# Editing a nanobody against a transport-associated OB type 2 domain-containing protein

Target, from a marine sediment metagenome: MNFLDAVVTDRMTLKGGMFELNITDRIKKIIKDNNLIGKEIVSGIRPEDLEDSNFVQNIPANSTITANVEVTEPMGSEIYVYVDIEGILVTARVNPRSKFRSGEKVILYVDINKIHLFDKKTEEAYI

Starting nanobody, numbered sequentially along the chain: QVQLQESGGGLVQPGGSLRLSCAASGTISSNNEMGWYRQAPGKERELVASIINYDILVYAESVEGRFTISRDNVKNTLYLQMNSLKPEDTAMYYCRDKFSDSWGQGTQVTVSS

The two are predicted to dock like this:
């Protein structure tokens, strides 16, 4: 599980330093029930819920993050990519045909339907 | 460093069309995401449309089917064709290069009867 600090905006997005991700209806209810608008939270994103944008059909608005590729590890049927996102090391499991290379900037797709939300202080999951 | 300059904004009647242009200076990576954002008075800036790797198109729901993003690699220019314009499309429109987080100065679009 990758962990990225974000703020819940009054537009119902998760905003980091340079990224902004839309919040789905399920997560919106949790945000309202816990009064999280304006609060710092930790977003959890699994490696399998990140993908090379070239292999995603119908990318929704506000579902991408810029990343710097550090290392790629081909694992037969998949490629594990270690990227830097604003100083945080993130692992993505991408399509084996991905052409990501060390030293490149890339656009990662995030499956915004599968984001996990954690309290920053207690580290307890909201979802 | 990427410098961006928008043009093509103006005043148009509802149902009309405009074509925005964004001229980019410098080298733009093939992996980059370039996009159009807009900011209406009293509202936050929002994504309108973007293009990834010259051929992956992303649209906000509010403009899908009405707006078309495209890119001329020879001229190094990003376009936004806006058809069937509505008063709700009134905003300052900005071009962005996502890798450099560079923004243009903006071009005003006003849709009024």
């Amino acid at each position: 599980m990758n962990f990225l600090d974000a703020v819940v905006t009054d537009r119902m997005t998760l905003k980091g330093g340079m990224f902004e991700l839309n919040i789905t209806d399920r997560i919106k209810k949790i945000i309202k029930d816990n009064n999280l608008i304006g609060k710092e939270i930790v977003s959890g994103i699994r490696p399998e819920d990140l993908e090379d944008s070239n292999f995603v059909q119908n990318i929704p608005a506000n579902s991408t993050i810029t990343a710097n590729v550090e290392v790629t590890e081909p694992m037969g049927s998949e490629i594990y990519v270690y990227v830097d996102i604003e100083g945080i090391l993130v692992t993505a499991r991408v399509n084996p045909r991905s052409k990501f290379r060390s030293g490149e900037k890339v656009i990662l797709y995030v499956d915004i339907n599968k984001i996990h939300l954690f309290d920053k202080k207690t580290e307890e999951a909201y979802i | 460093q990427v410098q961006l300059q928008e043009s093509g904004g103006g005043l148009v009647q509802p149902g009309g069309s405009l074509r925005l242009s964004c001229a980019a200076s410098g080298t733009i990576s093939s992996n980059n995401e370039m996009g159009w954002y807009r900011q209406a008075p009293g509202k936050e800036r929002e994504l309108v449309a973007s293009i990834i790797n010259y051929d992956i198109l992303v649209y906000a729901e509010s403009v899908e089917g009405r707006f078309t993003i495209s890119r001329d690699n020879v001229k190094n220019t990003l376009y936004l064709q806006m058809n069937s314009l509505k008063p709700e499309d009134t905003a300052m429109y900005y071009c962005r290069d996502k890798f450099s987080d560079s923004w243009g100065q903006g071009t005003q679009v006003t849709v009024s009867s």

All structures and binding effects here are model predictions, and experiments might show something different.

## Candidate 1: N32D and V58A

With N32D in CDR1 and V58A in CDR2, the nanobody was predicted to bind more tightly than the starting design. Val58 had rested against the target's loop residues Ile59 and Ala61, and the smaller alanine retained only Ala61. Asp32 lacked Asn32's faint contact with target Ile107, and binder Ile52 left target Ser53. These losses did not explain the gain. This candidate became the baseline.

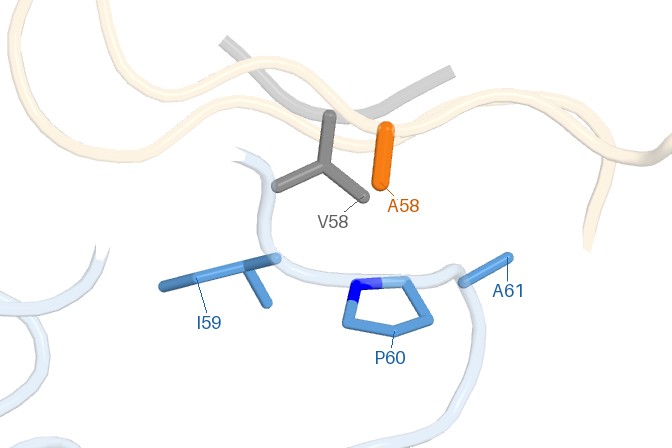
V58A beside Ile59, Pro60 and Ala61, with the old side chain gray, the new one orange and target residues blue. Dashes in these pictures mark polar contacts in a single prediction; the description keeps to bonds found in a majority of the models.

## Candidate 2: K98D and D101I

The CDR3 edits K98D and D101I were predicted to weaken binding greatly. Lys98 had hydrogen-bonded to target Thr64, including its backbone, while Asp101 lay against target Met18. The edits reversed one charge and replaced another with a branched hydrocarbon, but no reliable pose emerged to show which mattered.

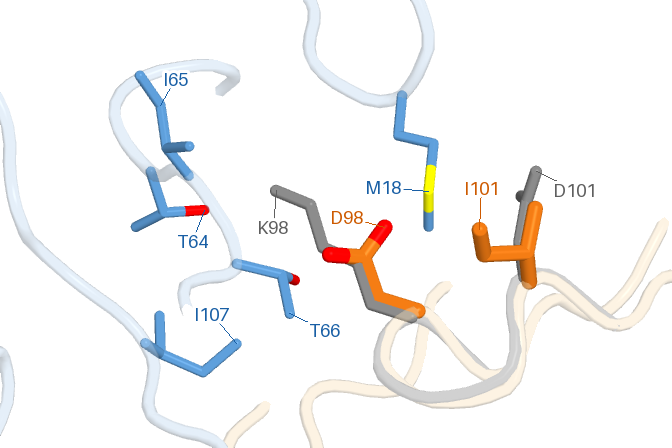
K98D and D101I overlaid on the baseline pose near target Met18, Thr64 and Thr66.

## Candidate 3: I52Y and D101G

Combining I52Y in CDR2 with D101G sharply reduced predicted binding. Binder Ile52 had made a hydrophobic contact with target Ile107, and the candidate could not be placed with confidence. Tyrosine may have fitted that spot poorly, or glycine may have given up useful contact with target Met18.

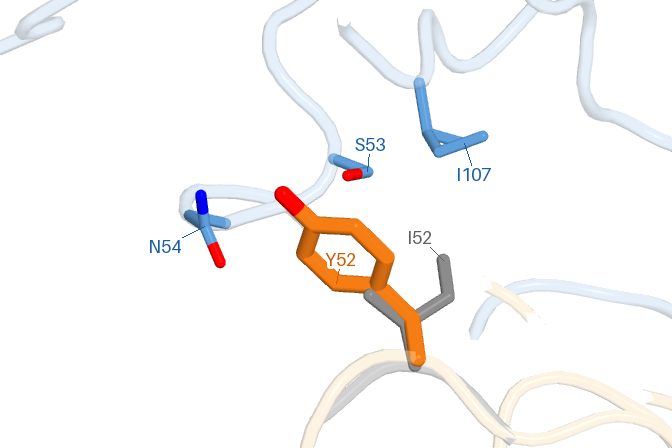
I52Y overlaid on the baseline pose near target Ser53, Asn54 and Ile107.

## Candidate 4: I52V and Y59F

The CDR2 pair I52V and Y59F was predicted to bind far more weakly. Both edits were conservative: valine shortened the side chain that met target Ile107, and phenylalanine removed the hydroxyl from a tyrosine that only grazed target Ala61. The resulting pose was too uncertain to separate their effects.

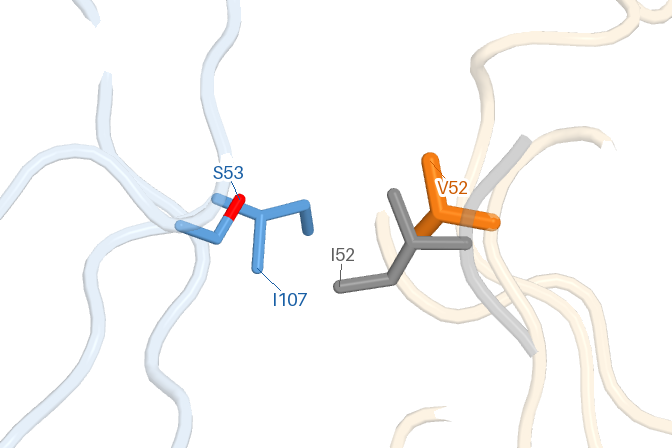
I52V overlaid on the baseline pose near target Ser53 and Ile107.

## Candidate 5: I56K and K98A

Predicted binding improved with I56K in CDR2 and K98A in CDR3. Ile56 had touched only target Ile59, whereas Lys56 also reached Ser53 and Asn54, its long chain and polar tip plausibly suiting this mixed loop surface. Binder Ile52 gained contact with target Ile59 too.

Ala98 gave up the hydrogen bonds to target Thr64 and just brushed Met18, Thr66 and Ile107. Binder Glu44 lost its packing against target Arg11, and binder Arg96 its hydrogen bond to Met18. Both edits joined the baseline, with their separate contributions unknown.

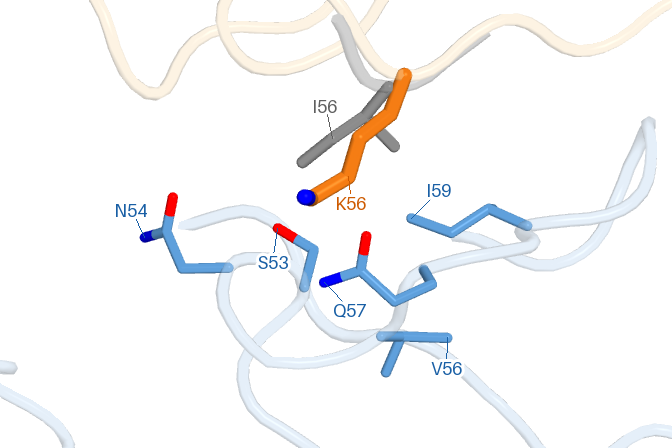
I56K beside target Ser53, Asn54, Val56 and Ile59.

## Candidate 6: N31W and Y59I

Introducing N31W in CDR1 and Y59I in CDR2 gave a candidate predicted to bind much more weakly. Asn31 had hydrogen-bonded to target Asn54, which bulky tryptophan might not reproduce. Isoleucine replaced the ring lying loosely beside target Ala61. Without a dependable pose, the cause remained open.

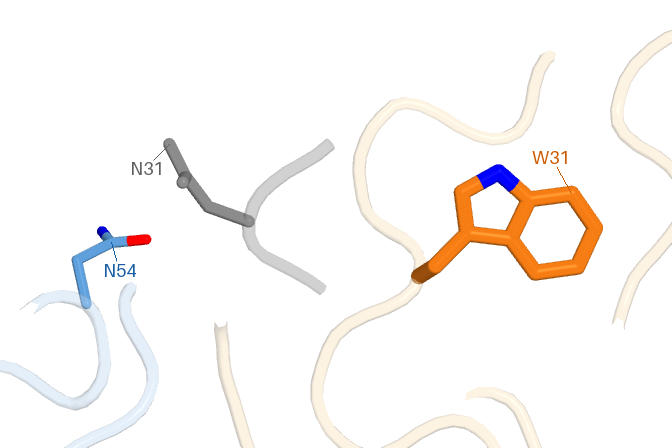
N31W overlaid on the baseline pose near target Asn54.

## Candidate 7: L57I and A58T

The adjacent CDR2 edits L57I and A58T were predicted to weaken binding substantially. Thr58 kept alanine's contacts with target Pro60 and Ala61 and added a hydrogen bond to the Ile59 backbone. However, binder residues 52 and 57 both lost touch with target Ile59. Branching close to the backbone, present in both new residues, may have disturbed the fit.

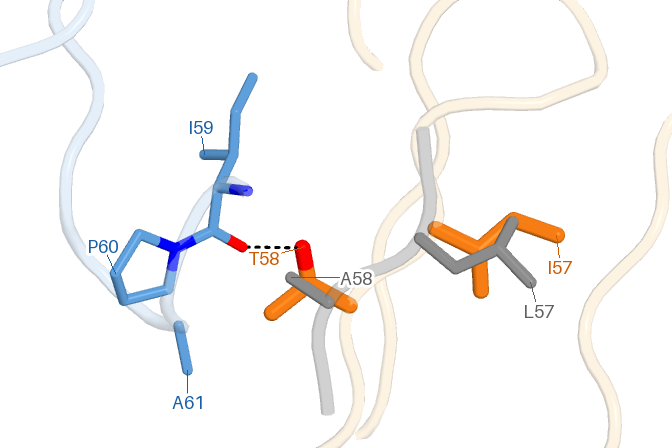
L57I and A58T beside target Ile59, Pro60 and Ala61.

## Candidate 8: A98L and F99I

With A98L and F99I in CDR3, predicted binding fell steeply. Phe99 had covered the target's strand residues Thr66, Lys105, Val106 and Ile107, with a backbone hydrogen bond to Lys105. Neither new residue held a steady contact, suggesting that CDR3 no longer fitted there. The nanobody shifted and lost contacts with target Arg11, Met18 and Asn54.

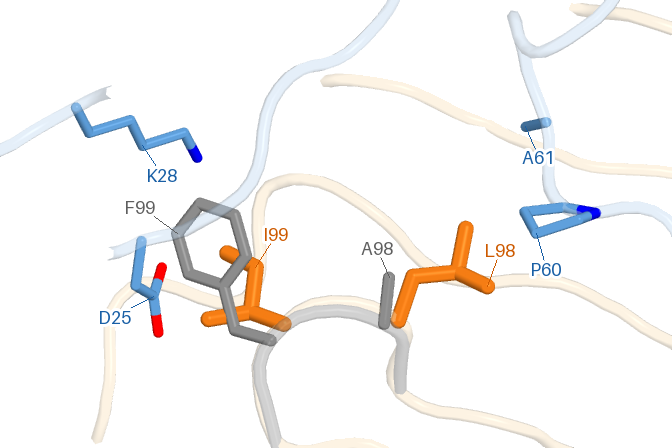
A98L and F99I, with the old binder overlaid on the new pose, near target Asp25, Lys28, Pro60 and Ala61.

## Candidate 9: K56R and L57R

Two CDR2 arginines, K56R and L57R, left predicted binding essentially unchanged. Arg56 hydrogen-bonded to target Asn54 and the Ser53 backbone, but it and binder Ile52 lost contact with target Ile59. Arg57 skimmed that residue as leucine had. Binder Glu33 gained packing against target Thr64, and Arg96 regained its bond to target Met18. Gains and losses apparently balanced, and the baseline stayed.

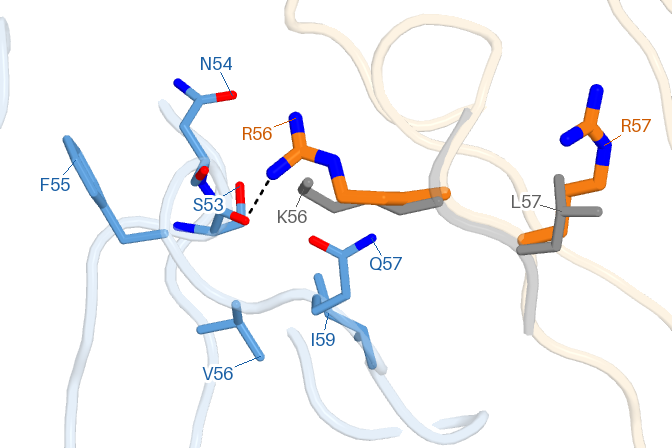
K56R and L57R beside target Ser53, Asn54 and Ile59.

## Candidate 10: N31E and A98L

Pairing N31E with A98L greatly reduced predicted binding. In a shifted pose, residue 31 traded its hydrogen bond to target Asn54 for a salt bridge with Lys105, and Leu98 met target Phe19. Binder Tyr37 and Arg45 settled against target Arg11, but Glu33 lost its hold on target Thr64 and Ile107. The new contacts seemed a poor exchange for the original arrangement.

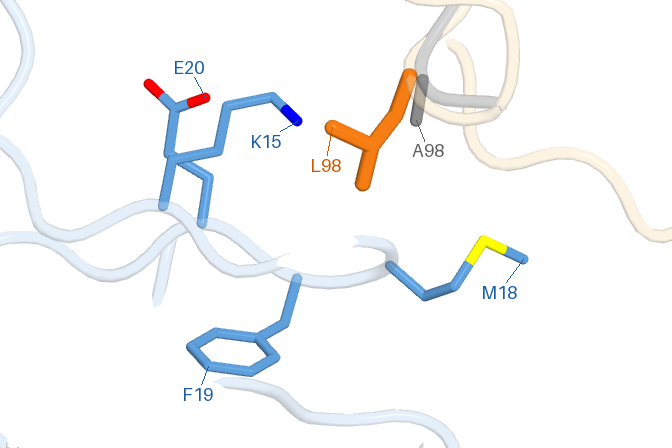
A98L, with the old binder overlaid on the new pose, near target Met18, Phe19 and Glu20.

## Candidate 11: Y54G and D101N

Y54G in CDR2 and D101N in CDR3 were together predicted to strengthen binding. Neither tyrosine nor glycine at binder position 54 made steady target contact, and Asn101 lay against target Met18 as aspartate had. Binder Asn53 gained packing against target Asn54, while Arg96 hydrogen-bonded to the Met18 backbone. Glycine may have let CDR2 settle, or neutral asparagine may have suited the methionine better. Both edits were carried forward.

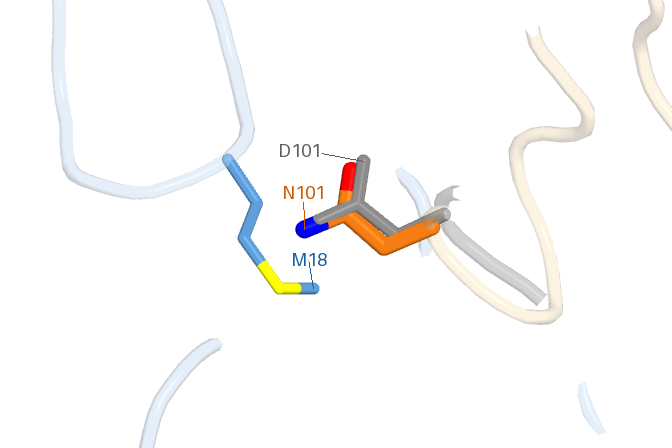
D101N beside target Met18.

## Candidate 12: N53L and A98I

The candidate carrying N53L in CDR2 and A98I in CDR3 was predicted to bind far more weakly. Binder Asn53 had hydrogen-bonded to target Ser53 and Asn54, which a leucine side chain cannot do. Isoleucine added bulk where alanine had lightly touched target Thr66 and Ile107. Either could have contributed, and no trustworthy pose was found.

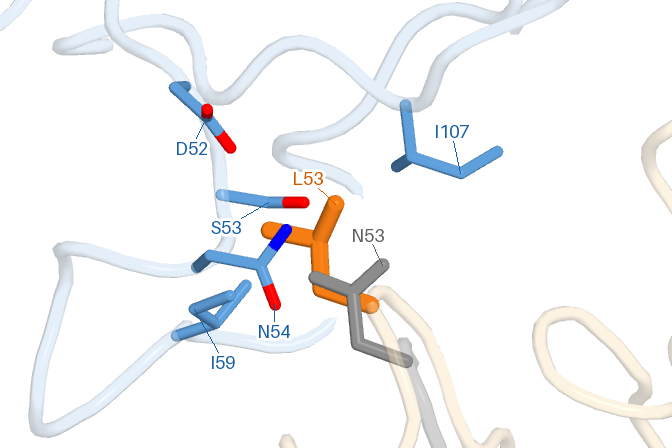
N53L overlaid on the baseline pose near target Ser53, Asn54 and Ile59.

## Candidate 13: E33V and F99D

Predicted binding dropped heavily with E33V in CDR1 and F99D in CDR3. Glu33 had hydrogen-bonded to target Thr64 and leaned on Ile107, but valine lacked both its reach and its polar tip. Aspartate put a charge where Phe99 had covered target Val106 and Ile107. Both changes probably suited the strands poorly, though the pose was unresolved.

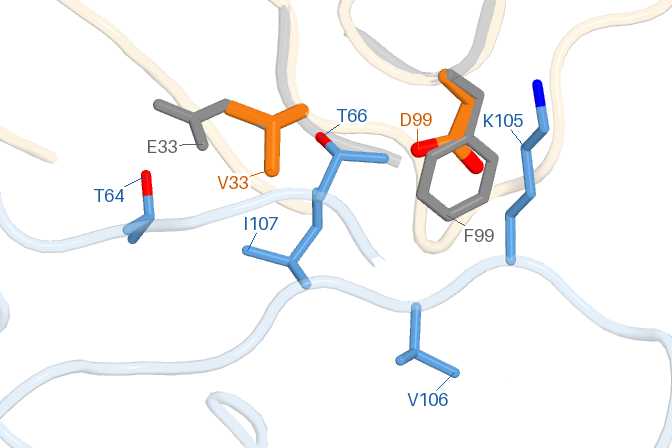
E33V and F99D overlaid on the baseline pose near target Thr64, Lys105 and Ile107.

## Candidate 14: D32W and F99W

The tryptophan edits D32W and F99W were predicted to weaken binding severely. Trp32, like aspartate, only grazed target Ile107. Trp99 kept its packing and backbone hydrogen bond with target Lys105 but lost Thr66, Val106 and Ile107, suggesting that the larger ring could not sit as phenylalanine had. Binder Lys56 also lost its packing against target Asn54.

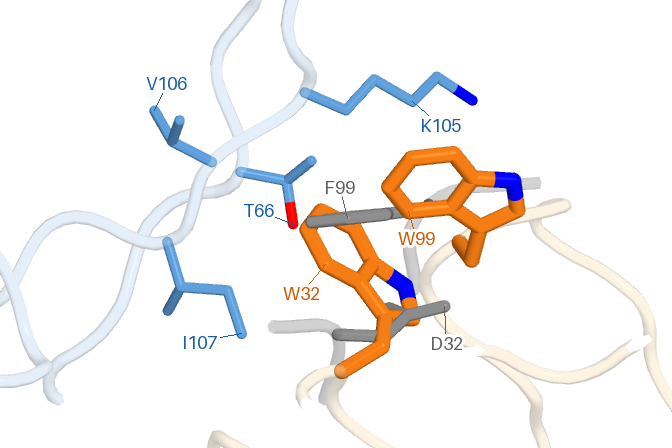
D32W and F99W beside target Thr66, Lys105, Val106 and Ile107.

## Candidate 15: L57F and F99M

After L57F and F99M, predicted binding was about the same. Flexible, hydrophobic Met99 preserved phenylalanine's contacts with target Lys105, Val106 and Ile107, including the backbone hydrogen bond, though not Thr66. Phe57 still just brushed target Ile59. Binder Asn31 and Asn53 gained hydrogen bonds to the target's Ser53–Asn54 loop, while the Glu44 salt bridge to target Arg11 and the Ile52 contact with target Ile107 disappeared. Neither edit was kept.

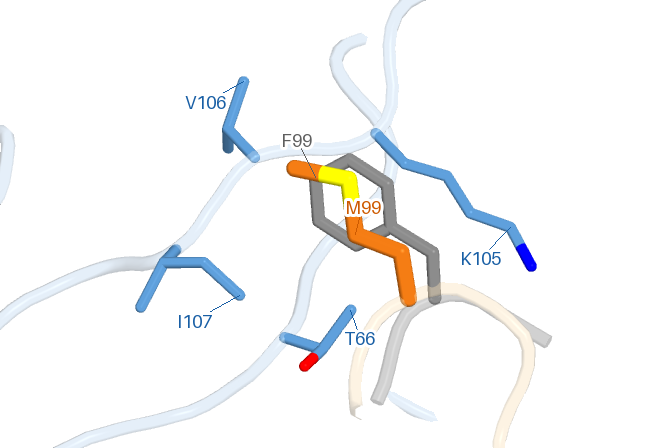
F99M beside target Thr66, Lys105, Val106 and Ile107.

## Candidate 16: K56A and L57G

Trimming CDR2 with K56A and L57G greatly reduced predicted binding. Lys56 had hydrogen-bonded to the target's Asn54 backbone and lain along Asn54, Val56 and Ile59, while Leu57 had skimmed Ile59. Neither replacement held a contact. The pose shifted, with binder Ile52 leaving target Ile107 and binder Asn53 losing its bond to target Ser53, suggesting that the trimmed side chains had helped position the loop.

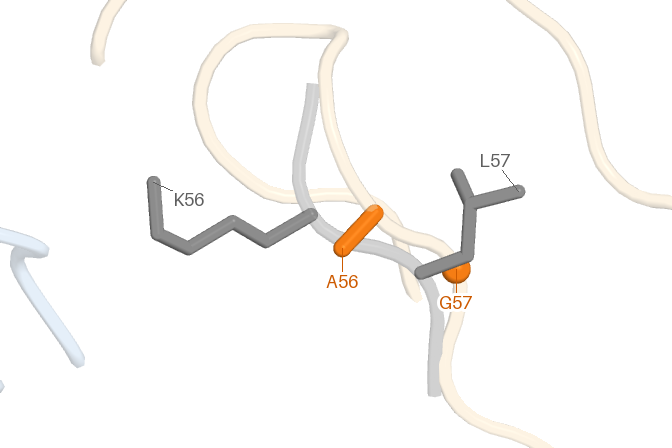
K56A and L57G, with the old binder overlaid on the new pose and no target residue close enough to draw.

## The final design and what the target favors

Candidate 11 was the best overall, carrying N32D, Y54G, I56K, V58A, K98A and D101N. It was predicted to bind much more tightly than the starting design, with a confidently modelled interface.

Final sequence: QVQLQESGGGLVQPGGSLRLSCAASGTISSNDEMGWYRQAPGKERELVASIINGDKLAYAESVEGRFTISRDNVKNTLYLQMNSLKPEDTAMYYCRDAFSNSWGQGTQVTVSS

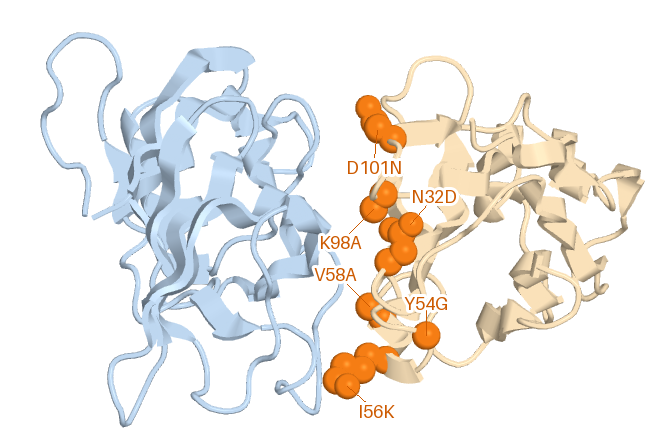
The final complex, with the target pale blue, the binder pale orange and side chains differing from the start shown as orange spheres.

Because edits came in pairs, preferences at single positions remain inferences. On the target's strands, the predictions favored phenylalanine or methionine at binder position 99, covering Lys105 through Ile107. Binder Glu33 supplied a hydrogen bond to target Thr64, and Ile52 bridged target Ile59 and Ile107.

At the target's Ser53–Ala61 loop, they favored hydrogen-bonding Asn53, a long lysine or arginine at 56 and a small alanine at 58. Position 57 tolerated leucine, arginine or phenylalanine. Binder Arg96 and Asn101 held target Met18, while framework residues 44–46 met target Arg11 and Leu47 met target Ala61 and Asn62.

The predictions argued against leucine, isoleucine or aspartate at binder position 98, where alanine served, and against isoleucine, aspartate or tryptophan at 99. They also disfavored trimming 56 and 57 together, and every candidate that replaced binder Asn31, Ile52 or Tyr59. A new hydrogen bond or salt bridge did not improve predicted binding when established packing was lost with it.